Scientist: The target is a DUF1857 domain-containing protein from Eurotiales, possibly just one domain of it, and the binder is a 66-residue minibinder.

Target sequence: MVLITTATTTPVNPPGAQPILTHAELWATLVSKARHPEPFVSAIERSRIIHEHADGLTRSVLFKGQDKEIEEEIRYIGSTTVDFFVSTGQHITNTISGGDSGDPADLYLTFTFEWPHPDVEAGSQQEEELRGRYAAMGRQVVPHTVAVARERIIQEEESSTNLRSRQDALHELTAGGGLRGNR

Starting binder: MDYDKMSKEELGKQLYYLDNHDAPSEDFSKVFKALRKKGATDQDINFVLFLMQNGVAEFVAKHFSR

Where do they meet?

Colleague: The site spans target helices carrying K33 and R133 to H144, strands carrying F63, I92 and W115, and loops around S42 and K64. All structures and outcomes here are computed, with none measured by experiment.

Scientist: What does L51→N in the binder's third helix do?

Colleague: The variant ranks far lower, with no reliable bound structure. L51 lies against the target's M137, and a polar amide probably suits that greasy neighbour poorly.

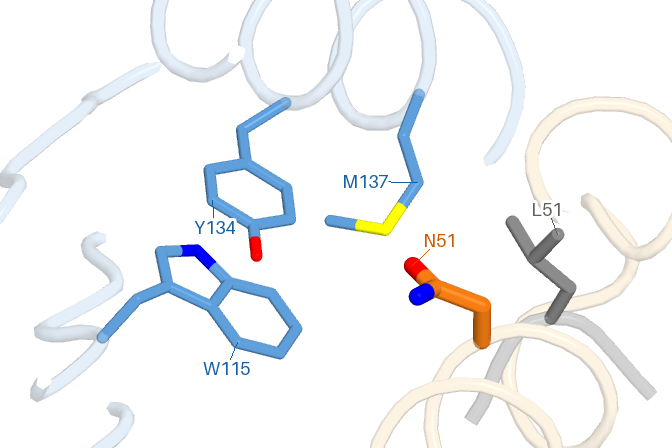
Binder L51→N near target W115, Y134 and M137, with the old side chain gray, the new one orange and target residues blue. Here and below, any dashes link polar atoms that lie close in one sampled model; the text follows the consensus of the predictions, so the two can differ.

Scientist: And Q53→S, in the same helix?

Colleague: The ranking hardly moves. Serine touches the target's V41 and F63 just as glutamine does, so the longer side chain seems to add little. Q53 stays.

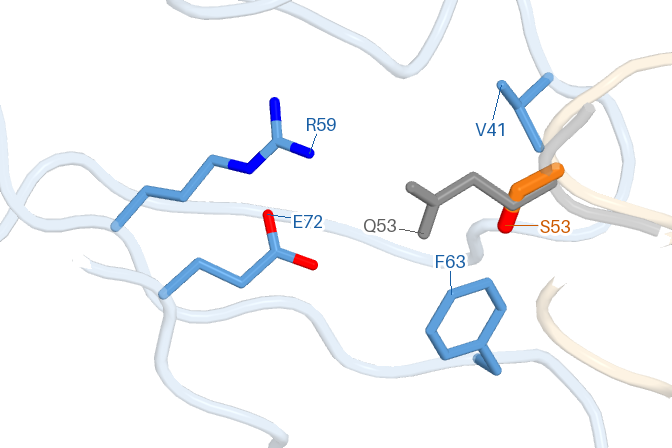
Binder Q53→S near target V41, R59, F63 and E72.

Scientist: What about D19→L in the first helix with F59→K in the fourth?

Colleague: Predicted binding is far weaker, and no trustworthy complex emerges. Binder D19 hydrogen-bonds to target S42 through backbone and side chain, while binder F59 grazes target Q140. Leucine's side chain cannot hydrogen-bond and lysine adds a charge, but either replacement could be responsible.

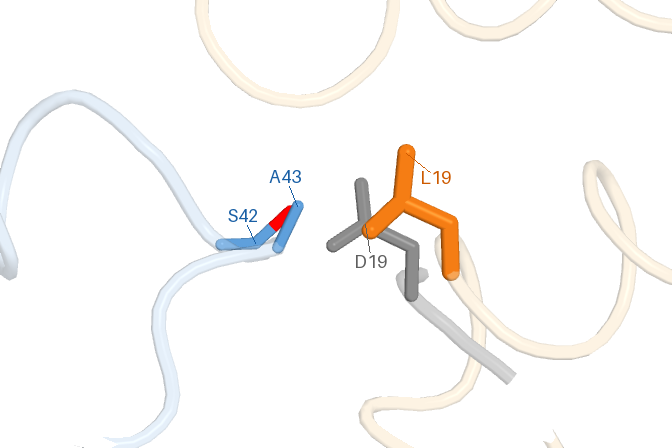
Binder D19→L near target S42 and A43.

Scientist: Suppose the only replacement is F59→M.

Colleague: That ranks far higher and becomes the working design. Where the ring only skims the target's Q140, methionine settles against A136, M137 and Q140, and binder H63 gains a hydrogen bond to target R133. A flexible hydrophobic chain apparently follows this helix surface better than a rigid ring.

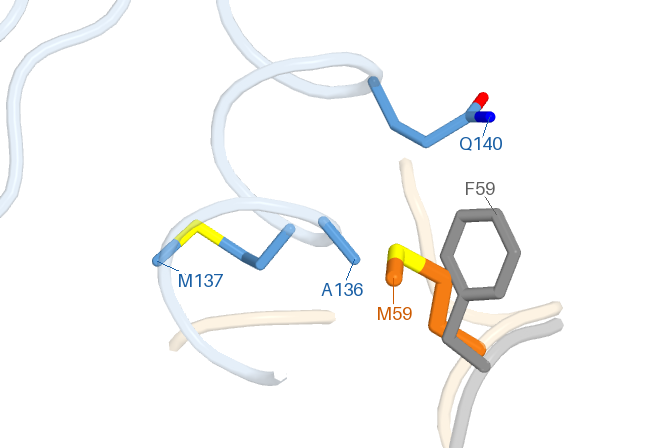
Binder F59→M near target A136, M137 and Q140.

Scientist: How does G55→A fare, in the loop after the third helix?

Colleague: It ranks far below the working design, without a dependable binding arrangement. Glycine just brushes the target's H144. The turn may need backbone angles that favor glycine, or lack room for a methyl group.

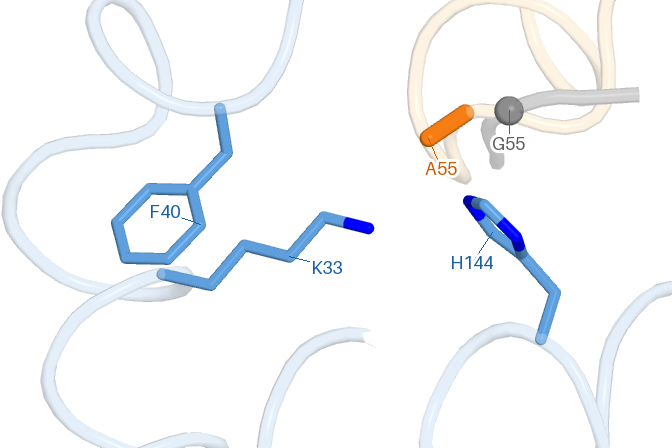
Binder G55→A near target K33, F40 and H144.

Scientist: And next door, V56→I?

Colleague: Predicted binding is weaker. Both side chains rest on the target's Q140 and V141, but binder H63 loses its hydrogen bond to target R133. The extra bulk may nudge the following helix.

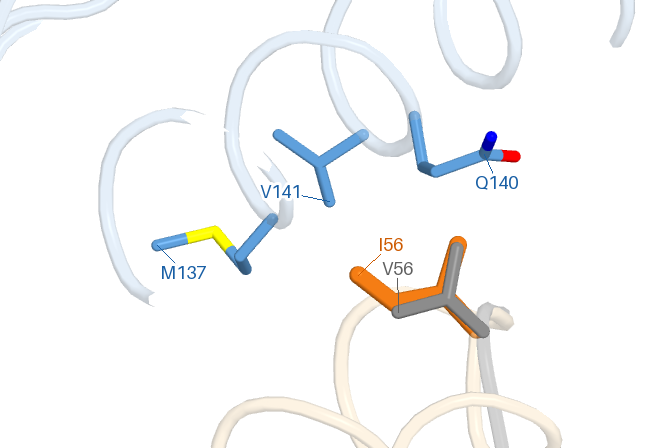
Binder V56→I near target M137, Q140 and V141.

Scientist: What happens with D19→E?

Colleague: It ranks about level, so aspartate remains. Glutamate keeps the backbone hydrogen bond to target S42 and loses the side-chain one, which suggests the latter is dispensable.

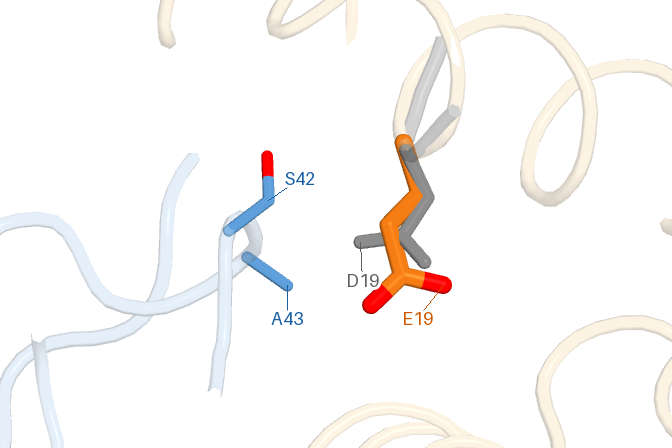
Binder D19→E near target S42 and A43.

Scientist: At the binder's C-terminus, what does R66→K do?

Colleague: Predicted binding is essentially unchanged. Arginine forms a salt bridge with target E129 but also sits near the positive R133, whereas lysine makes no lasting contact. The lost attraction and repulsion may cancel.

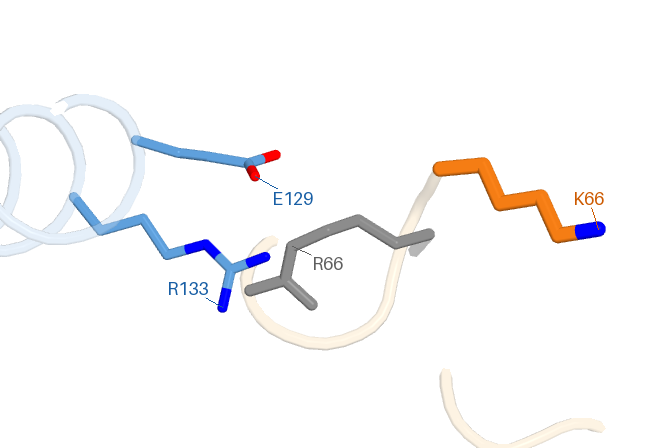
Binder R66→K near target E129 and R133.

Scientist: And R66→Q?

Colleague: Again the rank holds steady. Neutral glutamine only grazes the target's E129 and R133, so the terminal charge appears to matter little. The working design keeps R66.

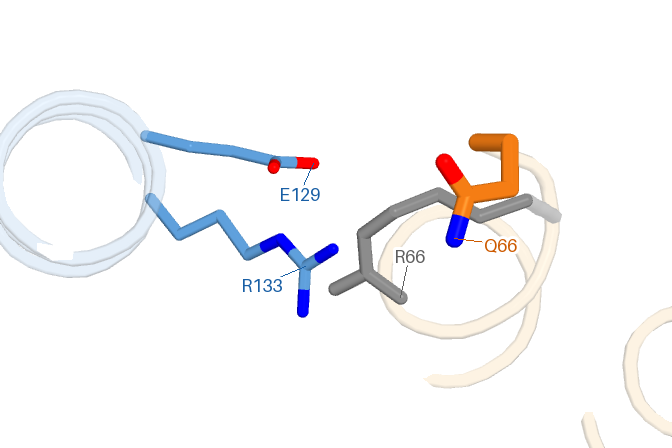
Binder R66→Q near target E129 and R133.

Scientist: Take N20→E in the first helix together with M52→F in the third.

Colleague: This variant ranks higher, and both replacements enter the working design. Position 20 has no lasting target contact before or after, and phenylalanine lies against target A43 as methionine does. Binder Q53 gains a hydrogen bond to target E72 while leaving V41. The ring may adjust how the helix sits, but neither replacement can be credited alone.

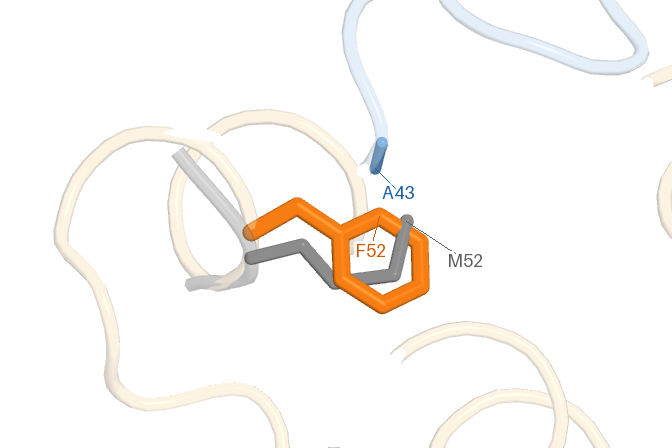
Binder M52→F near target A43.

Scientist: What comes of F50→V, also in the third helix?

Colleague: Weaker predicted binding. Phenylalanine reaches the target's I92, F113, W115 and M137, and valine retains only W115 and M137. It probably leaves this hydrophobic pocket underfilled, despite a new hydrogen bond from binder Q43 to the backbone of target P116.

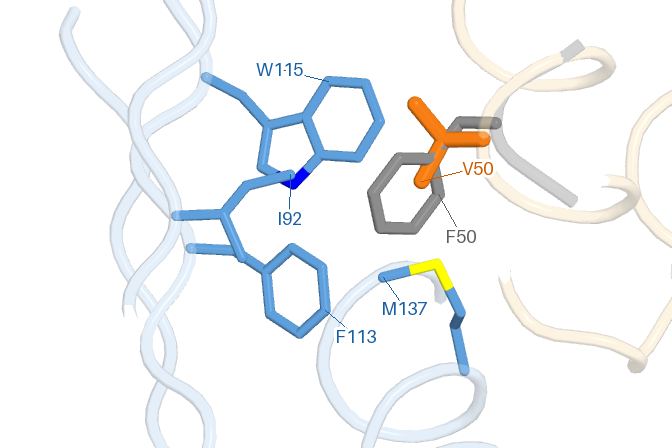
Binder F50→V near target I92, F113, W115 and M137.

Scientist: How about D22→M, in the loop after the first helix?

Colleague: It ranks lower. Aspartate forms a salt bridge with the target's K64, while methionine merely brushes S42 and K64. Losing the charge pair is the likely cost.

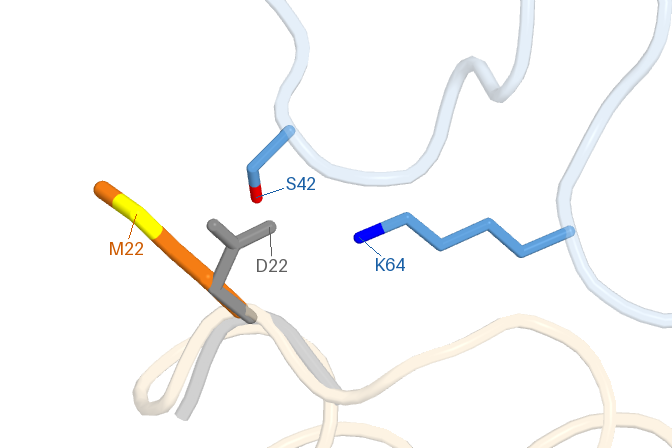
Binder D22→M near target S42 and K64.

Scientist: And F28→D in the second helix with F47→Q in the third?

Colleague: The pair ranks far lower, and the bound arrangement becomes uncertain. Binder F28 leans on target K64, and F47 on target W115, Y134 and M137. Aspartate might in principle pair with the lysine, but both replacements remove broad nonpolar surfaces. Their effects cannot be separated.

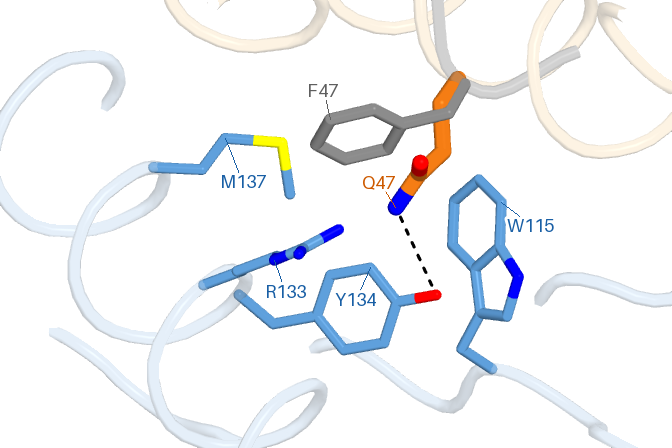
Binder F47→Q near target W115, R133, Y134 and M137.

Scientist: Does the loop replacement A23→G matter?

Colleague: It ranks much the same, and alanine stays. The hydrogen bond to target K64 comes from the backbone, so glycine makes it too. Binder F28 picks up target A43, with no evident benefit.

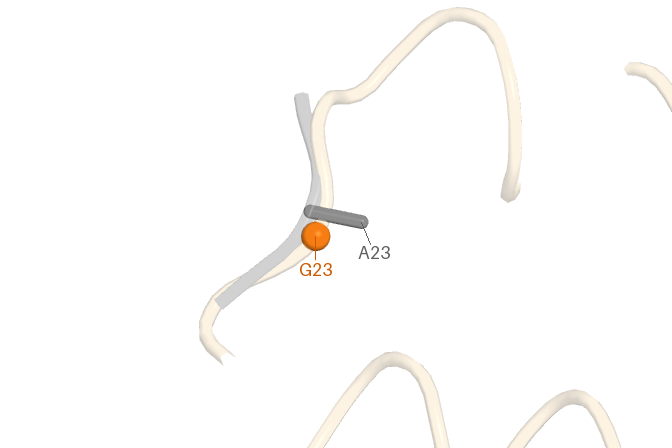
Binder A23→G, with no target residue close enough to be drawn.

Scientist: What does Q53→M give?

Colleague: Predicted binding is stronger, making this the working design. Methionine gives up the hydrogen bond to target E72, keeps a backbone bond to K33 and contact with F63, and adds I44 and V61. These hydrophobic neighbours probably suit it better than an amide. Elsewhere, binder F28 reaches target A43 and the backbone of binder G55 bonds to target H144, while binder S29 leaves target G65.

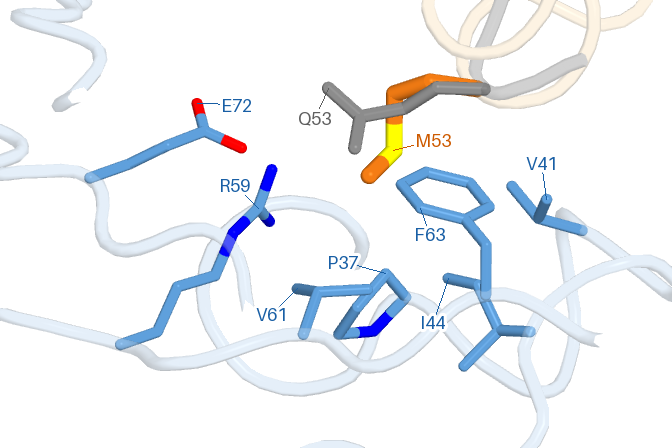
Binder Q53→M near target P37, V41, I44, R59, V61, F63 and E72.

Scientist: Consider I45→L in the third helix with H63→E in the fourth.

Colleague: Together they rank far lower. Leucine loses isoleucine's slight touch on target Q66, and binder F28 leaves target A43. Glutamate turns histidine's contact with target R133 into a salt bridge, which looks attractive on its own. The contacts don't explain so large a drop or single out either replacement.

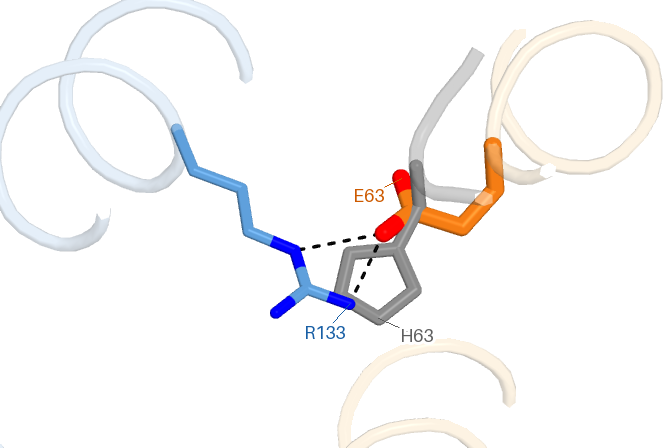
Binder H63→E near target R133.

Scientist: And M53→F?

Colleague: There is no appreciable shift in rank, so methionine is retained. The ring keeps the target's I44 and F63 and the backbone bond to K33, and it lies against K33, P37, V41 and R59, but loses V61. Binder S29 regains target G65 as F28 loses target A43. Touching more residues need not improve the fit.

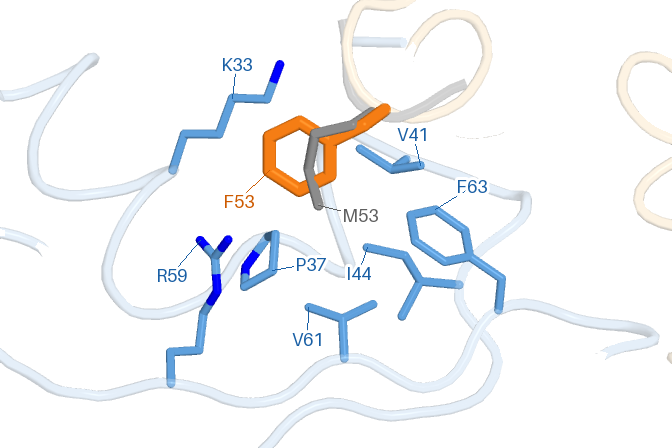
Binder M53→F near target K33, P37, V41, I44, R59, V61 and F63.

Scientist: What about F52→I with V56→L?

Colleague: Predicted binding is far weaker. Isoleucine only skims the target's V41 and A43, where phenylalanine rests against A43, and leucine keeps valine's contacts with target Q140 and V141. The backbone bonds from binder M53 and G55 to target K33 and H144 disappear, although binder S29, Q43 and N46 gain contacts with target G65, H117 and T88 respectively. Either replacement, or both, may displace the end of the third helix.

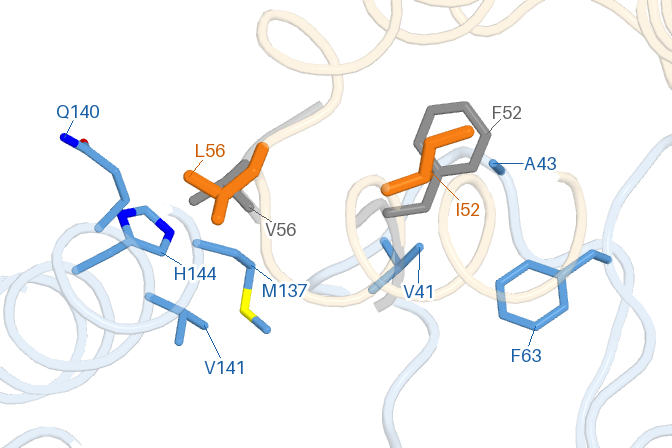
Binder V56→L and F52→I near target V41, A43, F63, M137, Q140, V141 and H144.

Scientist: Which design comes out best overall?

Colleague: The one carrying N20→E, M52→F, Q53→M and F59→M. It ranks far above the start, and its predicted interface is confident.

Final binder: MDYDKMSKEELGKQLYYLDEHDAPSEDFSKVFKALRKKGATDQDINFVLFLFMNGVAEMVAKHFSR

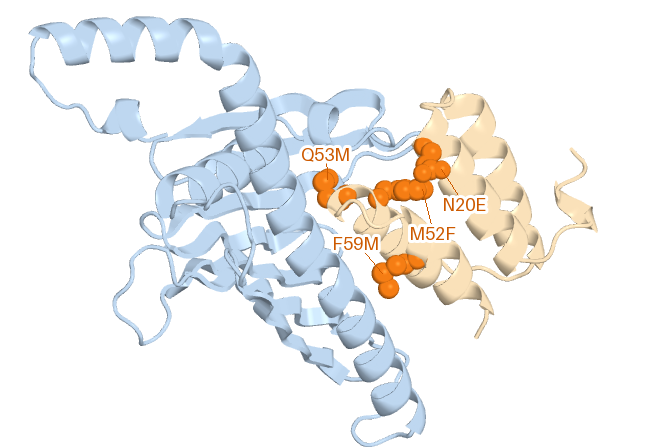
The final complex, with the target pale blue, the binder pale orange and side chains that differ from the start as orange spheres.

Scientist: So what does this target want from a binder?

Colleague: The predictions favor a hydrophobic centre. That means a large ring at binder position 50 against target I92 and W115, leucine at 51 against M137, methionine or phenylalanine at 53 against I44 and F63, and methionine at 59 along M137 and Q140. Phenylalanines at binder positions 28, 47 and 52 also contact the target, though the evidence for them comes only from paired replacements.

Around that centre, the predictions favor an acid at binder position 22 for target K64, glycine at 55 and compact valine at 56. Binder positions 19 and 23 supply backbone hydrogen bonds and accept conservative replacements, and 66 is tolerant. They disfavor shrinking 50, making 51 polar, removing the charge at 22 and enlarging 55 or 56.